# Tuning an antibody against a helix-turn-helix regulator

The target is a helix-turn-helix transcriptional regulator from Bifidobacteriaceae.

Target sequence: MTTATISPKVAAQAESVSLQDIVTRNMKVAMTLRNVKQKDLANALGVDRSSISQKMTRRVAWSLEDIEKASDFFHVKPEALVAGHGFEPWTSGL

Starting antibody Fv, numbered sequentially along each chain: VH: EVQLVQSGAEVKKPGSSVKVSCKASGGSFRTSVFSWVRQAPGQGLEWMGGILPGADLDNYAQKFQGRVTITADESTSTAYMELSSLRSEDTAVYYCARALIEKGRYFDSWGQGTLVTVSS VL: NFMLTQPHSVSESPGKTVTISCTRSSGSIGRYNVYWYQQRPGSAPTTVIYRNDERPSGVPDRFSGSIDSSSNSASLTISGLKTEDEADYYCQSGGSNLLAVVFGGGTKLTVL

Predicted structure:
Amino acid sequence: MTTATISPKVAAQAESVSLQDIVTRNMKVAMTLRNVKQKDLANALGVDRSSISQKMTRRVAWSLEDIEKASDFFHVKPEALVAGHGFEPWTSGL
Amino acid sequence: EVQLVQSGAEVKKPGSSVKVSCKASGGSFRTSVFSWVRQAPGQGLEWMGGILPGADLDNYAQKFQGRVTITADESTSTAYMELSSLRSEDTAVYYCARALIEKGRYFDSWGQGTLVTVSS
Amino acid sequence: NFMLTQPHSVSESPGKTVTISCTRSSGSIGRYNVYWYQQRPGSAPTTVIYRNDERPSGVPDRFSGSIDSSSNSASLTISGLKTEDEADYYCQSGGSNLLAVVFGGGTKLTVL
Repeated sequence: MTTATISPKVAAQAESVSLQDIVTRNMKVAMTLRNVKQKDLANALGVDRSSISQKMTRRVAWSLEDIEKASDFFHVKPEALVAGHGFEPWTSGL
Repeated sequence: EVQLVQSGAEVKKPGSSVKVSCKASGGSFRTSVFSWVRQAPGQGLEWMGGILPGADLDNYAQKFQGRVTITADESTSTAYMELSSLRSEDTAVYYCARALIEKGRYFDSWGQGTLVTVSS
Repeated sequence: NFMLTQPHSVSESPGKTVTISCTRSSGSIGRYNVYWYQQRPGSAPTTVIYRNDERPSGVPDRFSGSIDSSSNSASLTISGLKTEDEADYYCQSGGSNLLAVVFGGGTKLTVL
């Protein structure tokens, strides 16, 4: 086994892309595609608008329930909200 | 179709910064990804980064992380790319390119390019 | 993290057919769409193939694209070559990184 020395900055960047970051980015993309505002997403998730704002700024984490409800709201599979992707796999097959 | 018009050529000294603009017309600004792609003389296309204005999301190629900043102004339908700490290797034509987010990663519109020359 | 590898140059006579390959270094070529761009000297690139094998309006049907999963590559095929096809050609694809794209190194097509 080879242990490579990684600079702290490179290692942090490689490990700092969290699932919560991926979910936040996917939520923003879905909202943009469907012209959904934070108030509409808040209603769909059963939370107030300030909770959505806190999740979007990473002050509060997205829950599994949030992901389930959001996937239903956007008519996508939950995998679309948790997968690291660009634009193309908003359809099935993740 | 979208038309992308970029700011004019620039001559810069090493260590300075350059900010190139890309004005889009024809709609769909918020749902377009605007990418910056550069091409050094005699070289290929190199993606630098991009922004999705409607979601206020940006991402950068690792090579440029920390030196490039890409922004968008919805009120003027203009995207910007700023590259700092310029070196002679940054001499290139800088293109903006647009992809509709729902259509994937293809750039269906390109700006005319902006020559940035970095010389002492 | 992946690379797209293209031949540096290809050449062929007018009327003949040329194929330009684009090989993906990691991950499946079939998972993300491949796009092809034509660039003439002094001009911005223009799209000749999108979504692997589709042509934008105005691109002649002698331009075609294909995917070969066994070699993990894409191909641009230009039949009935004309001198006006002389240009640089770039493939492009993406991966799991949001917004990010990768270009191939480019292929200079010479029509002799």

Every structure and binding effect described here is computed, and none has been measured.

## Around target T32 and F87

The first variant pairs heavy-chain G54I with light-chain Y32W, replacing residues that graze target T32 and E88, respectively. It is a far poorer predicted binder than the starting design, which remains the baseline. No reliable pose emerges to show whether either larger side chain is responsible.

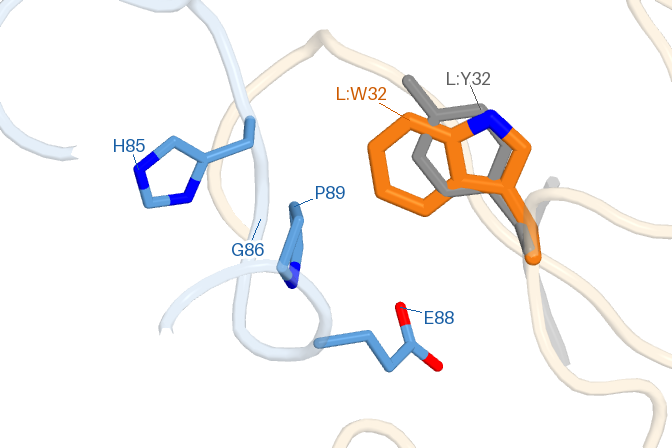
Light-chain Y32W is overlaid on the earlier pose near target E88, with the old side chain gray, the new one orange and target residues blue. Here and below, any dashes link polar atoms that lie close in one sampled model; the discussion ignores those that don't recur across predictions.

Next come heavy-chain I101L and R105Y. The isoleucine rests against target V29, L33 and F87, while the arginine contacts target F87 and forms a salt bridge with E88. The pair is predicted to be helpful and joins the baseline. The leucine meets target T32, L33 and F87, and the tyrosine lies against F87 and hydrogen-bonds to its backbone. Light-chain G95 also gains a backbone hydrogen bond with target G86. Together, these may outweigh the lost salt bridge.

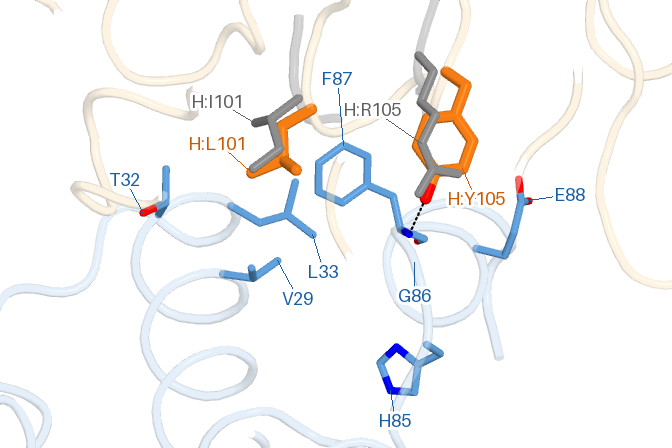
Heavy-chain I101L and R105Y are shown with target V29, T32, L33, F87 and E88.

## The CDR3 loops and their neighbors

Heavy-chain G104T replaces a glycine that brushes target F87 and T91, while light-chain R51T changes a residue with no lasting target contact. This variant scores below the baseline. The pose shifts, with heavy-chain T104 against target F87 and light-chain T51 still unengaged. Glycine may allow a loop shape that threonine resists.

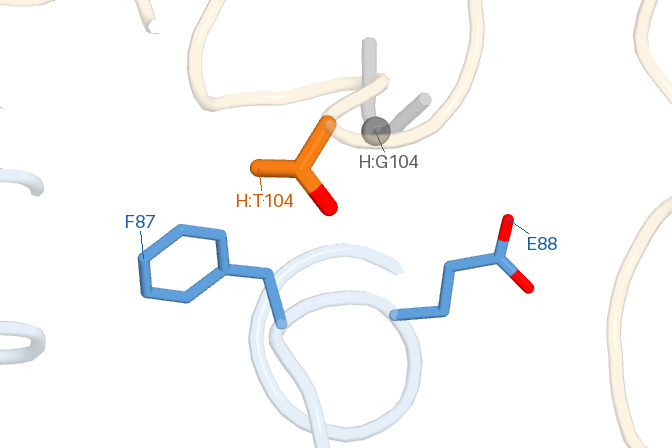
Heavy-chain G104T appears beside target F87 and E88, with the old binder overlaid on the new pose.

The same glycine changes in heavy-chain G104S, alongside light-chain G95D at the backbone link to target G86. The combination is computed to be unfavorable. Its pose is uncertain, but losing a glycine from each CDR3 could restrict how the loops bend.

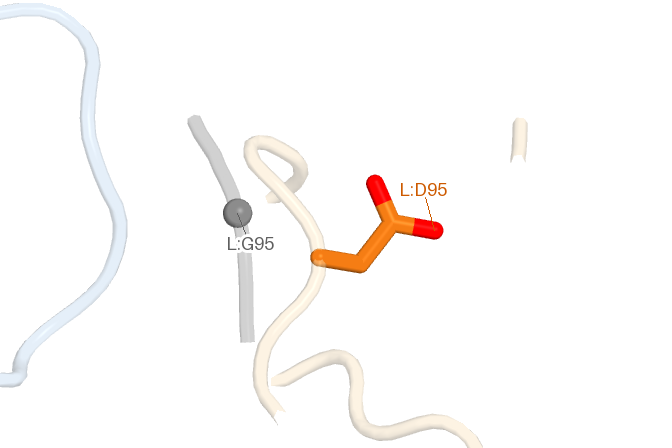
Light-chain G95D is shown with no target residue close enough to draw.

Another variant combines heavy-chain L101I and K103Q with light-chain L99I. Both leucines contact target F87, the heavy-chain one also meets T32 and L33, and the lysine skims target T91. The result is predicted to be strongly deleterious. There is no dependable pose to explain why, though isoleucine branches closer to the backbone than leucine and may fit differently.

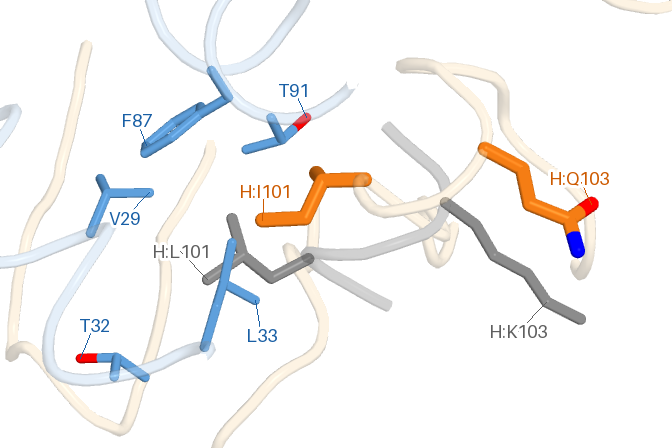
Heavy-chain L101I and K103Q are shown with target T32, L33, F87 and T91.

Heavy-chain K103R and Y105S replace that lysine and the tyrosine bonded to target F87. This is a better predicted binder and becomes the baseline. The arginine makes no steady contact, while the serine still touches F87. In the shifted pose, light-chain V101 takes over F87 contact from light-chain L98 and L99. The smaller serine may let the loops settle differently around the ring.

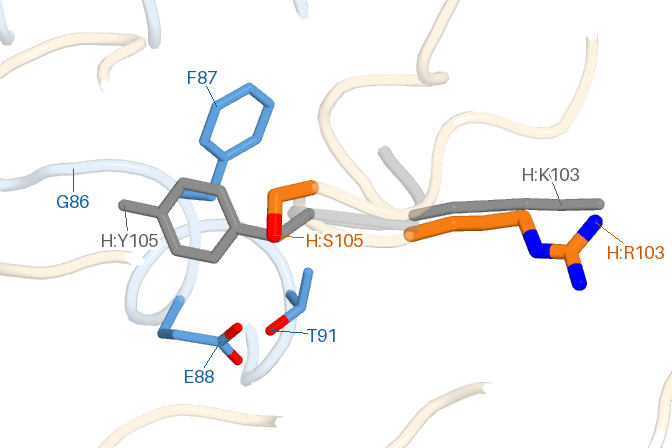
Heavy-chain Y105S and K103R appear with target G86, F87, E88 and T91.

Light-chain N33P removes an asparagine that hydrogen-bonds to target E88, and light-chain N97D changes one that grazes target H85 and G86. The pair is computed to be favorable, and both swaps stay. The proline rests against E88, and the aspartate only brushes target G86 and F87. The pose shifts and light-chain S96 gains a backbone hydrogen bond with target G86, a plausible source of the benefit.

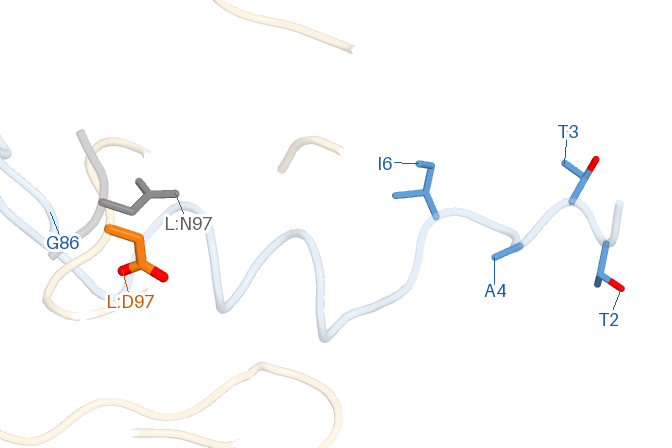
Light-chain N97D is shown with target T2, T3, A4, I6 and G86.

Heavy-chain S105Y restores the tyrosine, together with light-chain L99V. At this stage the serine touches target F87 and hydrogen-bonds to E88, while the leucine's backbone bonds to target G86. The variant scores far below the baseline. The tyrosine meets F87, but the valine has no steady contact. As the pose moves, heavy-chain L52 and L101 replace heavy-chain A99 and light-chain V101 against F87. Light-chain S96 also loses its bond to G86, suggesting that new packing cannot make up for lost backbone pairing.

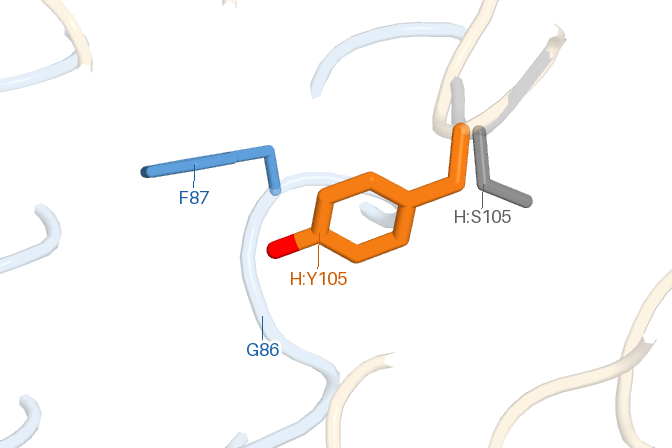
Heavy-chain S105Y appears by target G86 and F87, with the old binder overlaid on the new pose.

## Between the target's helix and loop

Heavy-chain G54Q comes with light-chain L98I and L99F. The glycine's backbone hydrogen-bonds to target T32, the first leucine contacts target R25, and the second bonds to the backbone of target G86. The trio is predicted to be beneficial and is carried forward. Glutamine now lies against T32, isoleucine keeps the R25 contact, and phenylalanine meets target F87. Heavy-chain R30 gains a hydrogen bond to the T32 backbone and touches target N35, while heavy-chain L52 also reaches T32. Aromatic packing and fuller coverage of the helix could both contribute.

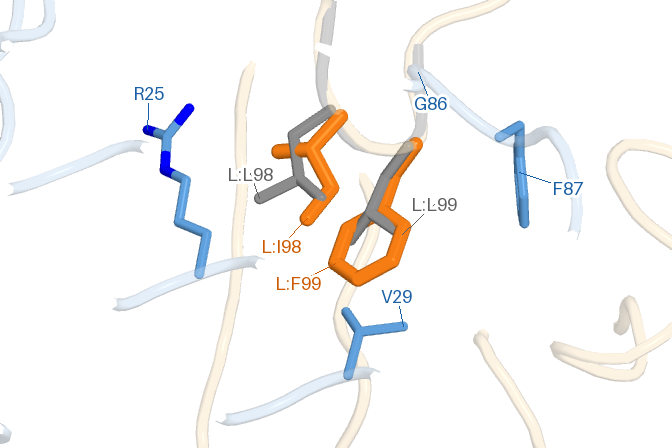
Light-chain L98I and L99F are shown with target R25, V29, G86 and F87, with the old binder overlaid on the new pose.

Heavy-chain A55W, A99L and L101V alter both sides of the site. The alanines touch target K28 and F87, respectively, and the leucine spans target V29, T32 and L33. These swaps are predicted to be very harmful. In a different pose, tryptophan contacts target K28, M31 and M56 and hydrogen-bonds to T32 and the K28 backbone. However, the new leucine has no steady contact and valine keeps only L33. Added bulk may displace the antibody from its central contacts.

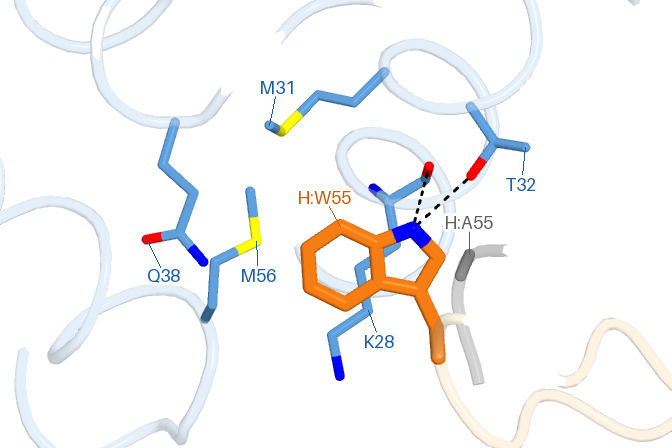
Heavy-chain A55W appears among target K28, M31, T32, Q38 and M56.

## CDR-H3 and the flanking loops

Heavy-chain D58Y changes a residue without stable target contact, and heavy-chain G104M replaces the glycine now skimming target F87 and P89. This is a much poorer predicted binder. The tyrosine stays unengaged, and light-chain Y32 gains a hydrogen bond to target H85 in a shifted pose. Methionine reaches F87 while heavy-chain V33, A99 and S105 lose it, so the long side chain may disrupt the ring's pocket.

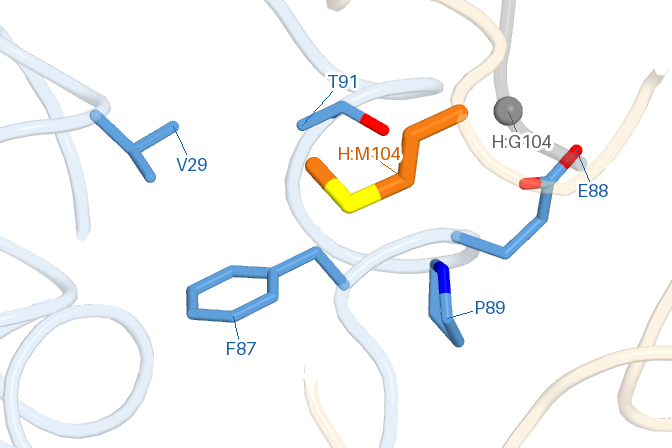
Heavy-chain G104M is shown with target V29, F87, E88, P89 and T91.

Heavy-chain G104S returns, this time with light-chain I98L at the contact with target R25. The pair is computed to be strongly unfavorable. Leucine keeps that contact, and serine hydrogen-bonds to target E88. Yet the pose shifts and heavy-chain V33, A99 and S105 again leave target F87, a loss the polar contacts apparently cannot repay.

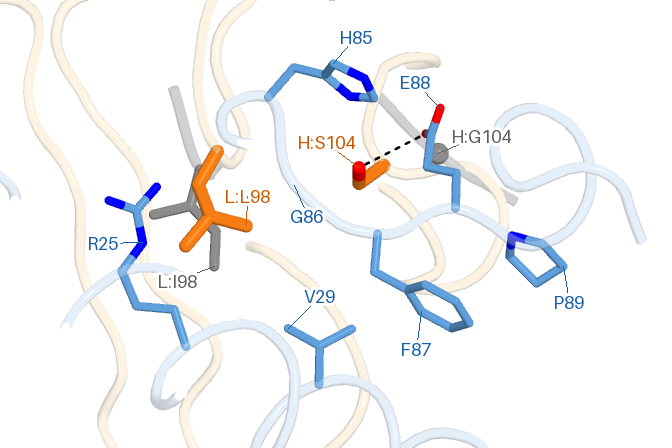
Light-chain I98L and heavy-chain G104S appear with target R25, F87 and E88.

Heavy-chain L57Q replaces a leucine lying against target R25, while heavy-chain G104D revisits the glycine near target F87. The variant scores far below the baseline and yields no trustworthy pose. Glutamine may suit the arginine's hydrocarbon stem less well, and aspartate could repel target E88 or strain the loop.

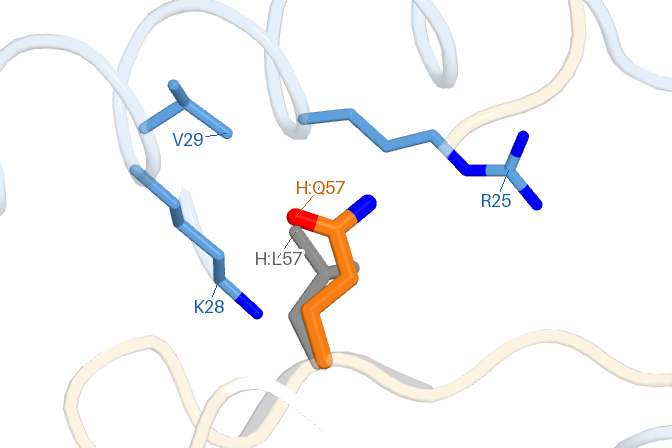
Heavy-chain L57Q is overlaid on the earlier pose beside target R25, K28 and V29.

## The light chain along the target loop

Light-chain Y32N and G95T change two glancing contacts, the tyrosine's with target E88 and the glycine's with target H85, G86 and F87. Together they are predicted to be deleterious. The new residues only brush E88 and G86, respectively. Heavy-chain L101 gains F87, but heavy-chain A99 and F107 lose it, and light-chain S96 leaves target G84. The cost therefore seems to come through neighboring residues.

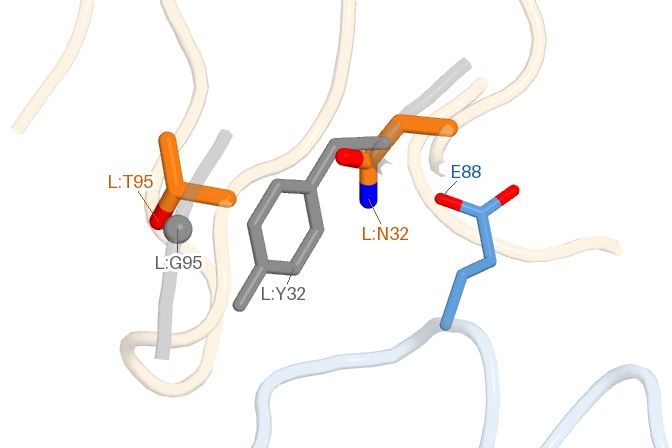
Light-chain G95T and Y32N are shown with target E88.

Light-chain P33A, G95D and F99L replace the proline against target E88, that same glycine, and the phenylalanine against target F87. The result is a far poorer predicted binder. Without a reliable pose the cause is unclear, though reduced packing and a less pliable CDR-L3 are both plausible.

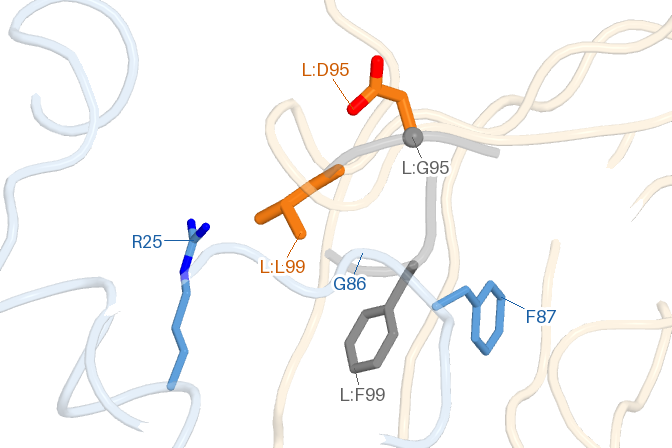
Light-chain F99L and G95D are overlaid on the earlier pose near target R25, G86 and F87.

## CDR-H2 together with CDR-H3

Heavy-chain Q54G removes the side chain resting on target T32, and heavy-chain G104S adds one near target F87 and P89. The combination is predicted to be very harmful. The restored glycine only grazes T32, and the serine finds no steady partner. Although the shifted pose gives light-chain R51 a salt bridge with target E88, heavy-chain R30 loses target T32 and N35, and heavy-chain S105 loses F87. Those losses probably outweigh the charge pair.

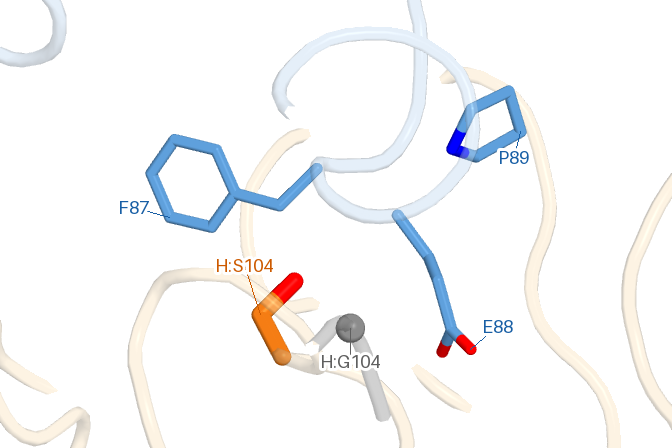
Heavy-chain G104S appears beside target F87, E88 and P89.

Heavy-chain A55Y and G104I enlarge the alanine against target K28 and the glycine beside target F87. This variant is computed to be highly unfavorable. Tyrosine reaches target K28 and M56, and isoleucine meets target E88. The pose shifts, adding helix contacts elsewhere but separating heavy-chain R30 from target T32 and N35, and heavy-chain V33 from F87. Extra bulk again appears to disturb the existing fit.

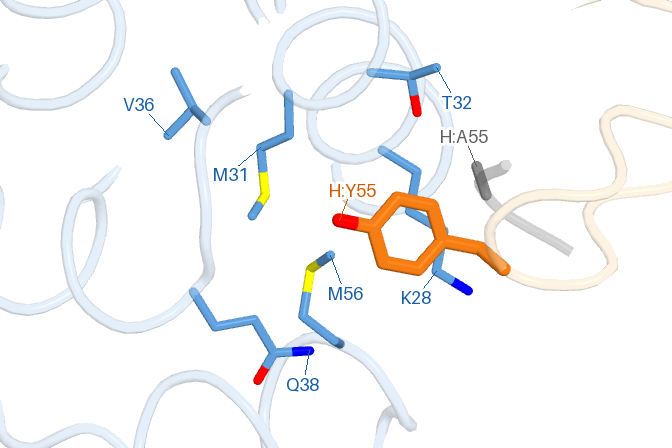
Heavy-chain A55Y is shown with target K28, M31, T32 and M56.

## The whole interface

The best design carries heavy-chain G54Q, I101L, K103R and R105S, plus light-chain N33P, N97D, L98I and L99F. It is a far better predicted binder than the start, with an interface modelled at moderate confidence.

Final sequence: VH: EVQLVQSGAEVKKPGSSVKVSCKASGGSFRTSVFSWVRQAPGQGLEWMGGILPQADLDNYAQKFQGRVTITADESTSTAYMELSSLRSEDTAVYYCARALLERGSYFDSWGQGTLVTVSS VL: NFMLTQPHSVSESPGKTVTISCTRSSGSIGRYPVYWYQQRPGSAPTTVIYRNDERPSGVPDRFSGSIDSSSNSASLTISGLKTEDEADYYCQSGGSDIFAVVFGGGTKLTVL

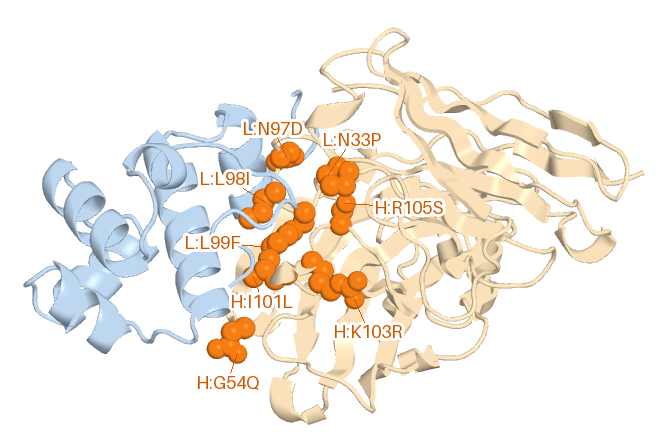
The final complex shows the target in pale blue, the binder in pale orange and side chains that differ from the start as orange spheres.

Because every swap comes with others, preferences at single positions remain inferences. The predictions favor a mostly nonpolar pocket around target F87, built from small heavy-chain A99 and S105, the valines heavy-chain V33 and light-chain V101, and the aromatics heavy-chain F107 and light-chain F99. Beside it, they favor a backbone hydrogen bond from light-chain S96 to target G86, with light-chain P33 against target E88.

Along the target helix, they favor aliphatic side chains: heavy-chain L101 across target V29, T32 and L33, and heavy-chain L57 and light-chain I98 against target R25. Long polar heavy-chain R30 and Q54 cover the helix end around target T32.

The predictions disfavor variants that put large aromatics at heavy-chain A55 or replace heavy-chain G104 or light-chain G95. They also argue against gaining a hydrogen bond or salt bridge to target E88 at the expense of packing around target F87.